# Fitting a helical minibinder to a Pseudoalteromonas dehydratase

The surface this binder covered, on the beta-hydroxyacyl-ACP dehydratase of Pseudoalteromonas, was largely hydrophobic. It ran from a phenylalanine-rich N-terminus across central helices and a neighbouring strand to a loop and helix near the C-terminus.

Target sequence: MNFESFKFLQRIDVSDRQTKQLKSVIEIPNQSPILDEHFPGFAIVPGVLLIEMMAQSAGNLVLYKSDFSHMAILAAVSHSKFVNYVVPGDKLTCEVELLSFSRGFALCEAQIFKDNNMVASAELRMKVVDFFNEQVKSAVVSNFKAIANTLQPAL

Starting binder, with three helices and 63 residues: MTLKELVEEFIDALRNNKPKEELKEIAEKVIDKIEEEIKSGKLSPEALAAFSQFYRIIPVVFQ

This is the structural model for those sequences.
């Protein structure tokens, strides 16, 4: 099974000193194994995948904000809105803002755009957790740096 | 088993350094449960959190 299709984020742009915001670029493939194998017959990207794109973006913001000491997992979603359809081949940007970061939780507001028009939004409560092991930490941090290096010429 | 319970089984196997064949078997059960939940048209908040946790981890585990 090819698990590469579970990676949605292609590029990341984060603010340096004020690490409250992250922007990500997401490219929906014209032929996606995850859409073909797990969601066969869908002409539209399911809303649950749009939420996951927002959650992965928020998780990377928390990763960066914690100076790579912790990771984050989605604990709750509220105020979700799905305004327009997303289809294979679409290019999206996701914008995340950190609203609060305390007591093991990060509250984030996220929006997905297609051609500067919002297609989805949600409020995400992220639980800040330890990495499961050193291999996971190394891989998660390496993936972040690879994506950020693509967007920022002087890391 | 709920989606949350299956994802917890996967994470426990990962923490205990189980062979990748066992991890893959559990992962396929998680994927099947995800498809079932989506086809039913209902993803509870608990199921959605488990779904997201799995998607965050799976590409890292199997690179």
């Amino acid at each position: 099974m090819n698990f590469e299709s579970f990676k949605f984020l292609q590029r990341i742009d984060v603010s340096d000193r004020q690490t409250k915001q992250l922007k990500s670029v997401i490219e929906i493939p014209n032929q996606s194994p995850i859409l073909d194998e797990h969601f066969p017959g869908f002409a539209i990207v399911p809303g649950v995948l749009l939420i996951e794109m927002m959650a992965q973006s928020a998780g990377n913001l928390v990763l960066y904000k914690s100076d790579f000491s912790h990771m984050a997992i989605l604990a709750a979603v509220s105020h979700s809105k799905f305004v327009n359809y997303v289809v294979p081949g679409d290019k999206l940007t996701c914008e995340v803002e950190l609203l609060s970061f305390s007591r093991g939780f990060a509250l984030c507001e996220a929006q997905i755009f297609k051609d500067n028009n919002m297609v989805a939004s949600a409020e995400l409560r992220m639980k800040v957790v330890d990495f499961f092991n050193e291999q996971v930490k190394s891989a998660v941090v390496s993936n972040f740096k690879a994506i950020a290096n693509t967007l920022q010429p002087a890391l | 088993m709920t989606l949350k319970e299956l994802v917890e089984e996967f994470i426990d196997a990962l923490r205990n350094n189980k062979p990748k064949e066992e991890l893959k078997e559990i992962a396929e059960k998680v994927i099947d449960k995800i498809e079932e939940e989506i086809k039913s048209g209902k993803l509870s908040p608990e199921a959605l959190a488990a779904f997201s946790q799995f998607y965050r981890i799976i590409p890292v585990v199997f690179q």

All structures and binding outcomes here were predicted in silico, not measured. Each mutant was built on the best design so far, the baseline, and compared with it.

## 1. Arginine 15 to lysine

Arg15, in the binder's first helix, lay against target Phe132. Predicted affinity held steady, so the baseline stayed. Lysine kept the contact, probably because either long side chain can rest on an aromatic ring.

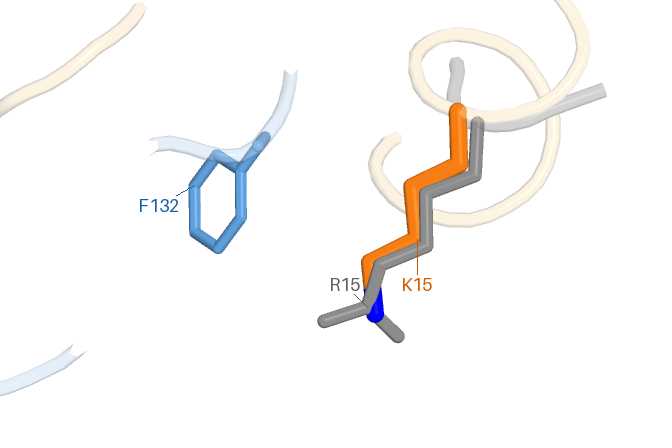
Arginine 15 to lysine beside target Phe132, with the old side chain gray, the new one orange and the target blue. Here and below, any dashes link polar atoms that lie close in one sampled model; only those that persist from model to model count as bonds in the text.

## 2. Leucine 48 to tryptophan, serine 52 to arginine

In the binder's third helix, Leu48 touched target Ile51 and Val77, while Ser52 hydrogen-bonded to target Glu52 and met Leu74. The pair was predicted to weaken binding and was dropped. Neither new side chain could be placed reliably; either might have been too bulky.

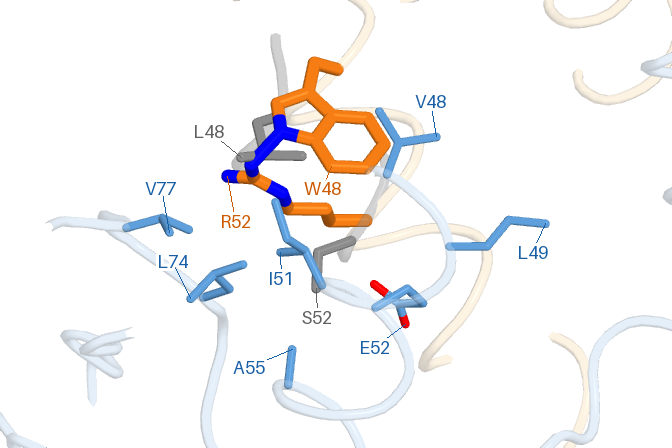
Leucine 48 to tryptophan and serine 52 to arginine, near target Ile51, Glu52, Leu74 and Val77.

## 3. Asparagine 17 to glutamate

Asn17, in a binder loop, had no consistent contact with the target. Predicted binding was essentially unchanged, and the baseline stood. Glutamate also stayed clear of the interface, which likely explained the indifference.

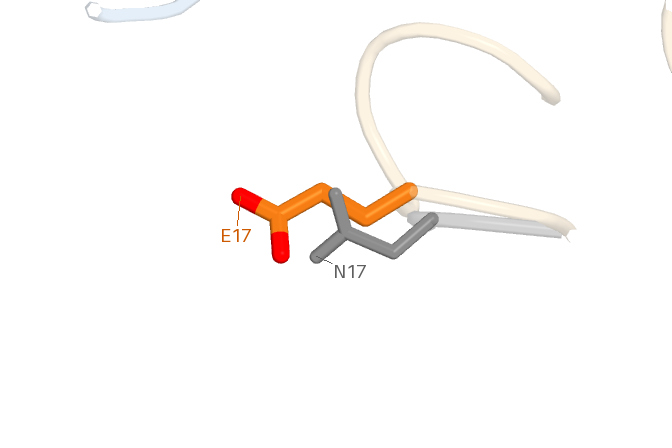
Asparagine 17 to glutamate, with no target residue near enough to draw.

## 4. Isoleucine 38 to methionine

Ile38, in the binder's second helix, rested on target Phe39 and Val48. The change left predicted affinity about level and was not kept. Methionine reached the same partners, apparently an even hydrophobic trade.

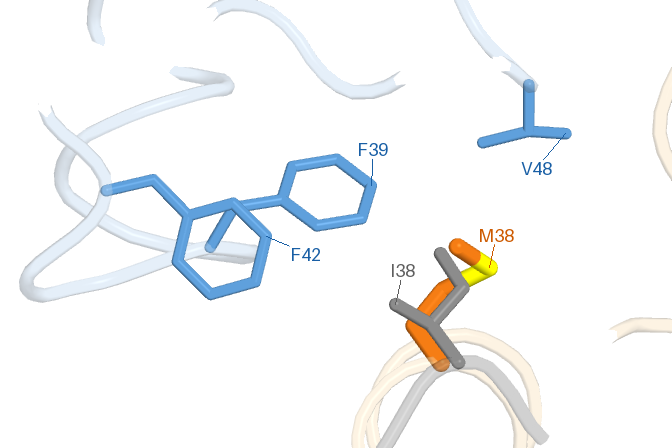
Isoleucine 38 to methionine near target Phe39, Phe42 and Val48.

## 5. Leucine 43 to methionine

Leu43, in the loop before the binder's third helix, sat against target Val48. Predicted affinity rose sharply, making this mutant the baseline.

Methionine only grazed Val48, but binder Ile34 now met target Ile34, binder Ile38 traded target Phe39 for Pro46, and binder Gln63 hydrogen-bonded to target Asn143. The flexible, unbranched side chain may have let the whole binder settle differently.

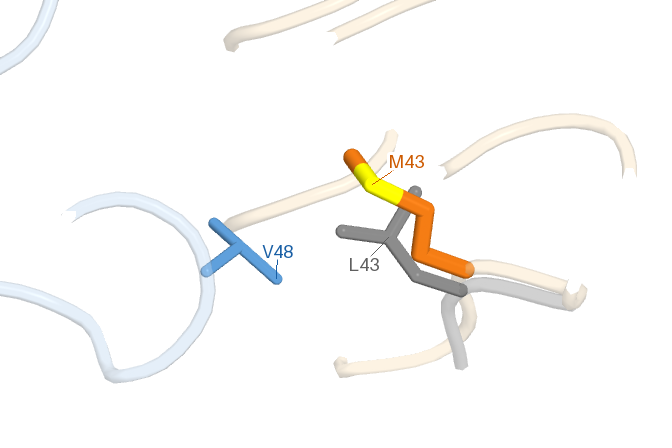
Leucine 43 to methionine beside target Val48.

## 6. Arginine 15 to lysine, lysine 24 to arginine

Binder Arg15 leaned on target Phe132, and Lys24, in the second helix, brushed target Met1. Together the changes were predicted to strengthen binding, and both were carried forward.

Lys15 retained Phe132, while Arg24 hydrogen-bonded to the backbone of Met1. Since Lys15 alone had been neutral earlier, arginine's longer reach was the likelier cause, though it was never tried separately.

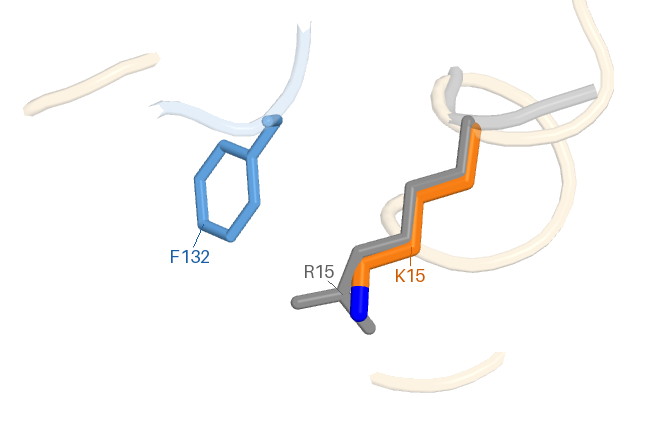
Arginine 15 to lysine beside target Phe132.

## 7. Isoleucine 57 to leucine, proline 59 to methionine

In the binder's third helix, Ile57 contacted target Phe132, and Pro59 nestled against target Phe3, Phe6 and Lys7. The pair was predicted to destabilize the complex severely and was discarded.

Leu57 kept Phe132, but Met59 lost Phe3. Proline's rigid ring may have shaped this end of the helix, although the two effects could not be separated.

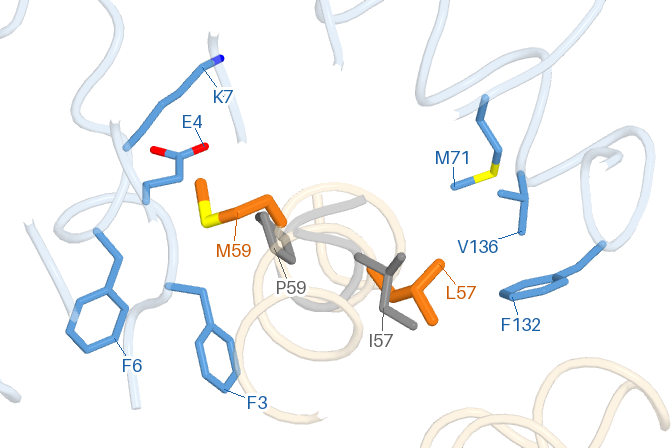
Isoleucine 57 to leucine and proline 59 to methionine, near target Phe3, Phe6, Lys7 and Phe132.

## 8. Alanine 49 to valine

Binder Ala49 skimmed Leu74 and Ala75 on the target's strand. Predicted affinity fell steeply, so alanine stayed. Valine pressed on Ala75, while the binder's second helix lost target Ile34, His38 and Pro46. The branched side chain may have wedged the partners out of alignment.

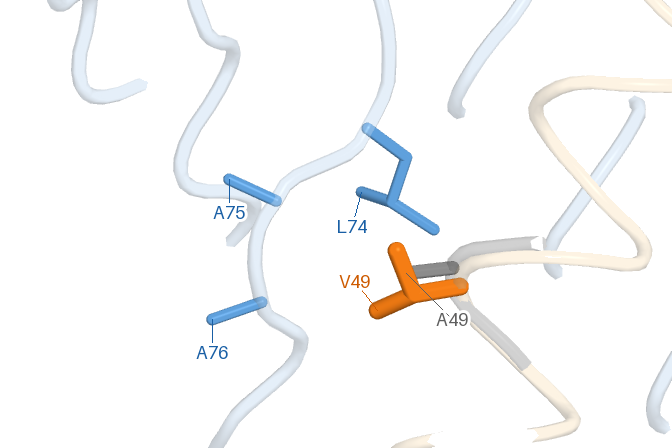
Alanine 49 to valine near target Leu74, Ala75 and Ala76.

## 9. Isoleucine 58 to tryptophan

Binder Ile58 lay against target Phe3 and Phe6. The change was predicted to weaken binding greatly and was set aside. Tryptophan held only Phe3, and binder Ile31 also lost Phe6, suggesting that the large ring fitted this aromatic cluster poorly.

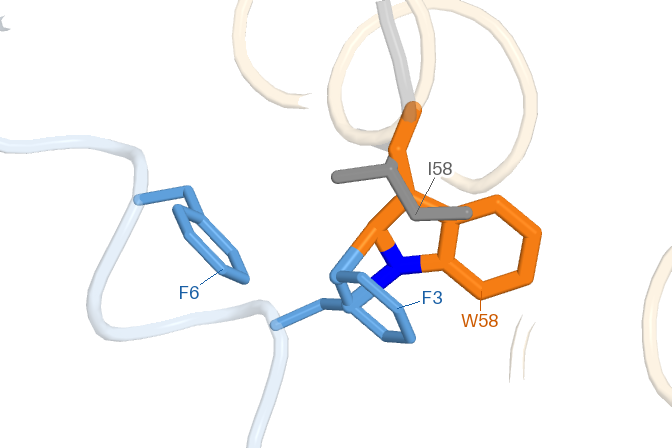
Isoleucine 58 to tryptophan beside target Phe3 and Phe6.

## 10. Serine 52 to leucine

Binder Ser52 hydrogen-bonded to target Glu52 and touched Leu74. Predicted affinity fell a long way, and the baseline kept serine. The model found no dependable position for leucine, which has no hydroxyl to offer Glu52. Along with the earlier arginine mutant, this suggested a site suited to a small polar residue.

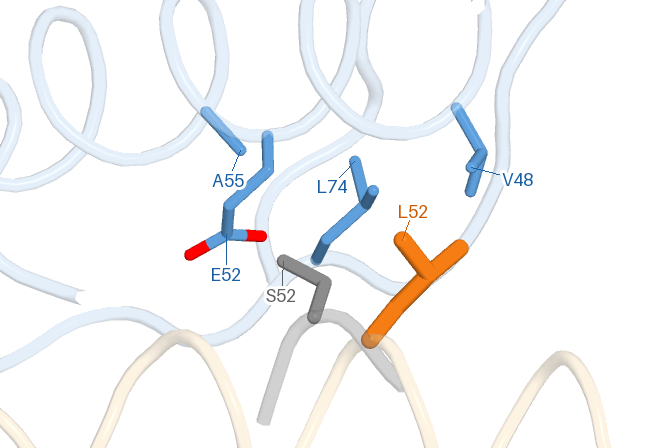
Serine 52 to leucine near target Val48, Glu52, Ala55 and Leu74.

## 11. Glutamine 63 to lysine

Gln63, the binder's last residue, hydrogen-bonded to target Lys7 and Asn143. This mutant was predicted to destabilize the complex markedly and went no further. Lysine lost those bonds and merely brushed target Ala139 and Ser142. Unlike an amide, its charged tip cannot accept hydrogen bonds, and Lys7 may have repelled it.

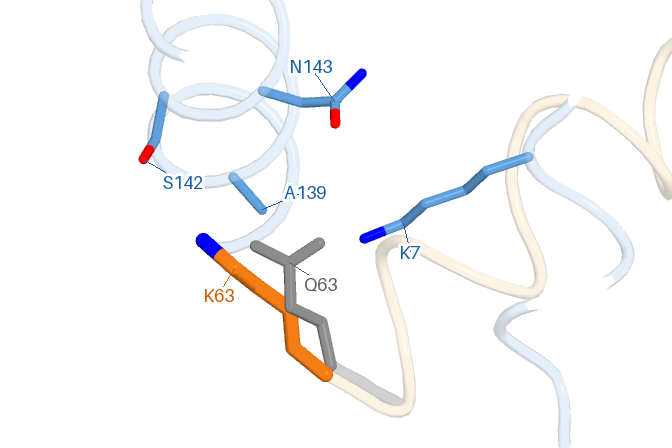
Glutamine 63 to lysine near target Lys7, Ala139, Ser142 and Asn143.

## 12. Methionine 43 to leucine

Binder Met43 made only glancing contact with target Val48. Restoring leucine was predicted to weaken binding substantially, so methionine remained. Leucine sat closer to Val48, yet the second helix lost target Ile34, His38 and Pro46. This supported the idea that position 43 influenced how the binder was seated.

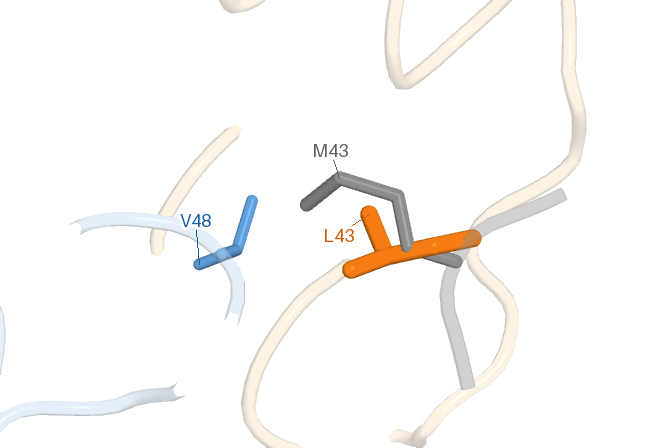
Methionine 43 to leucine beside target Val48.

## 13. Phenylalanine 51 to glutamate

Phe51, in the binder's third helix, covered target Val48, Leu49 and Glu52. Predicted affinity fell heavily, and the change was rejected. Glutamate hardly reached Val48 and Leu49. A negative charge was probably costly on this greasy patch, especially near target Glu52.

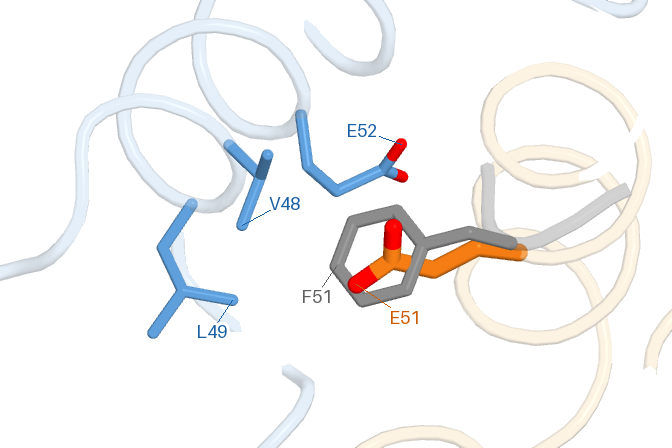
Phenylalanine 51 to glutamate near target Val48, Leu49 and Glu52.

## 14. Glutamate 35 to aspartate

Glu35, in the binder's second helix, touched target His38 and the similarly charged Glu37. Predicted binding scarcely moved, leaving the baseline in place. The shorter aspartate gave up the packing but kept its charge near Glu37, suggesting that the packing contributed little.

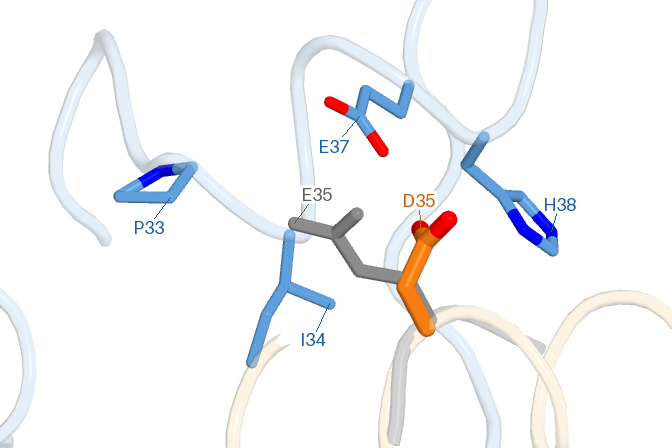
Glutamate 35 to aspartate near target Glu37 and His38.

## 15. Isoleucine 31 to asparagine

From the binder's second helix, Ile31 contacted target Phe3 and Phe6. The change was predicted to destabilize the complex strongly and was not adopted. Asparagine touched target Met1 instead, and binder Ile38 lost target Pro46 and Val48. A polar amide was likely a poor partner for the aromatic rings.

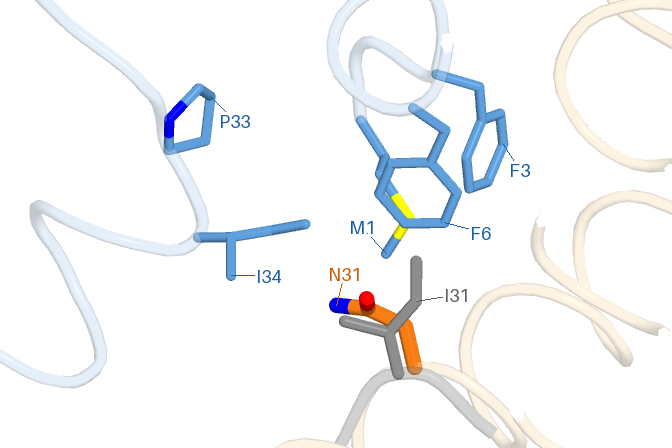
Isoleucine 31 to asparagine near target Met1, Phe3 and Phe6.

## 16. Lysine 39 to glutamine, tyrosine 55 to tryptophan

Binder Lys39 rested on target His38, while Tyr55, in the third helix, spanned target Phe6, Phe8, Leu49 and Glu52. Predicted affinity fell, and neither change was kept.

Gln39 largely withdrew from His38. Trp55 retained tyrosine's partners, adding target Ile34 and a hydrogen bond to the Phe6 backbone. The contacts did not clearly explain the decline or single out either change.

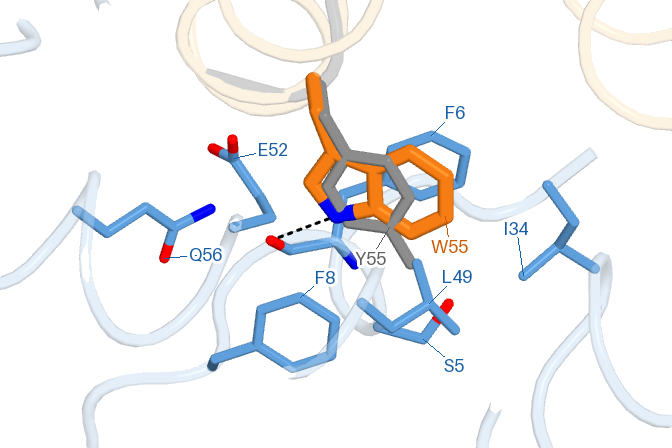
Tyrosine 55 to tryptophan near target Phe6, Phe8, Ile34, Leu49 and Glu52.

## 17. Phenylalanine 51 to methionine

Binder Phe51 sat over target Val48, Leu49 and Glu52. This change was predicted to stabilize the complex and joined the baseline.

Methionine kept Val48 and Leu49 but left Glu52. Nearby, binder Phe54 met target Phe6, and binder Arg56 hydrogen-bonded to target Asn60. Given glutamate's result, the site seemed to need hydrophobicity, with a pliable chain fitting better than a ring.

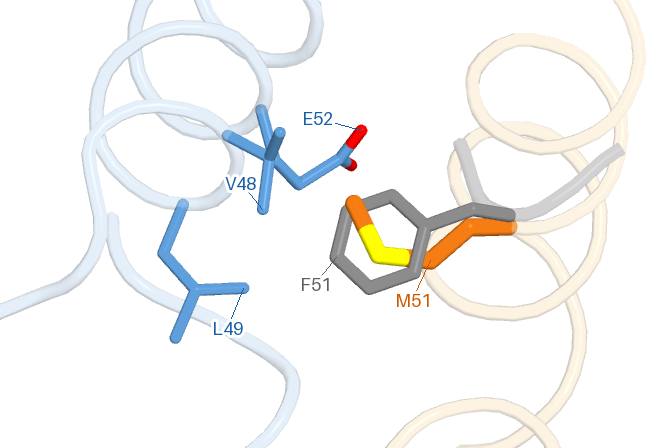
Phenylalanine 51 to methionine near target Val48, Leu49 and Glu52.

## 18. Tyrosine 55 to alanine, isoleucine 58 to leucine

Binder Tyr55 touched target Phe6, Phe8, Leu49 and Glu52, and binder Ile58 met target Phe3 and Phe6. The combination was predicted to weaken binding, so the baseline stood.

Ala55 only skimmed target Glu52 and Gln56, while Leu58, like tryptophan before it, lost Phe6. Reduced hydrophobic cover at either position could have been responsible.

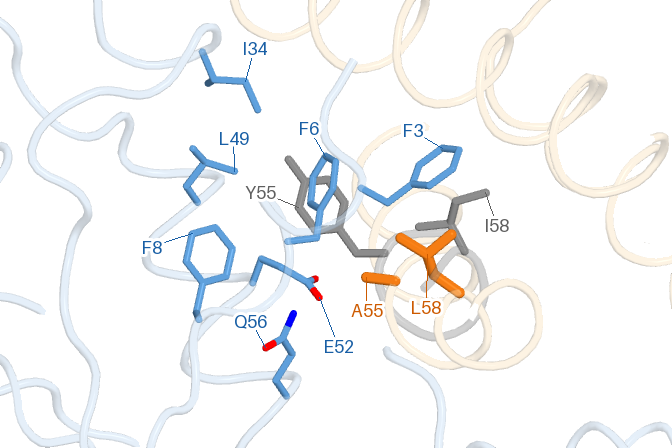
Tyrosine 55 to alanine and isoleucine 58 to leucine, near target Phe3, Phe6, Phe8, Leu49 and Glu52.

## 19. Glutamate 35 to isoleucine, glutamine 53 to isoleucine

Binder Glu35 lay against the negatively charged target Glu37, and Gln53, in the third helix, touched target Ile73. Predicted affinity stayed about the same, and the pair was not retained.

Ile35 removed the like-charge pairing and met target Ile34, while Ile53 kept Ile73 and added Phe132. The contacts did not reveal why this brought no gain.

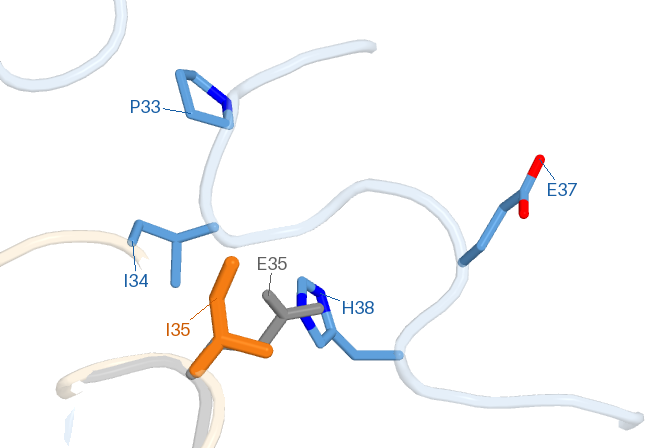
Glutamate 35 to isoleucine near target Pro33, Ile34, Glu37 and His38.

## What this target wants from a binder

The best design came from mutant 17 and carried Lys15, Arg24, Met43 and Met51. Its interface was modelled with confidence, and its predicted binding was far stronger than the starting binder's.

Final sequence: MTLKELVEEFIDALKNNKPKEELREIAEKVIDKIEEEIKSGKMSPEALAAMSQFYRIIPVVFQ

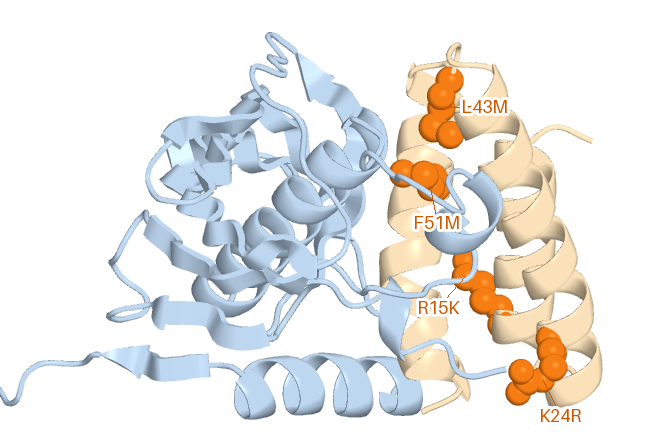
The final complex, with the target pale blue, the binder pale orange and the changed side chains as orange spheres.

The predictions favored well-fitted hydrophobic side chains at the core. Binder Ile31 and Ile58 covered target Phe3 and Phe6, with Tyr55 and Pro59 alongside, though those last positions changed only in pairs. Around target Val48, flexible methionines were preferred at binder positions 43 and 51. Facing the target's strand, small residues did best: alanine at 49 and serine at 52.

The favored polar contacts were binder Ser52 to target Glu52, binder Gln63 to target Asn143, and probably binder Arg24 to the target's Met1 backbone. Binder positions 15, 17, 35 and 38 tolerated the replacements tried.

The predictions argued against extra bulk at binder positions 49, 52 and 58, polar or charged residues at 31 and 51, and lysine at 63. A closer contact at the changed residue was no guarantee of higher predicted affinity, particularly when the second helix lost its hold elsewhere.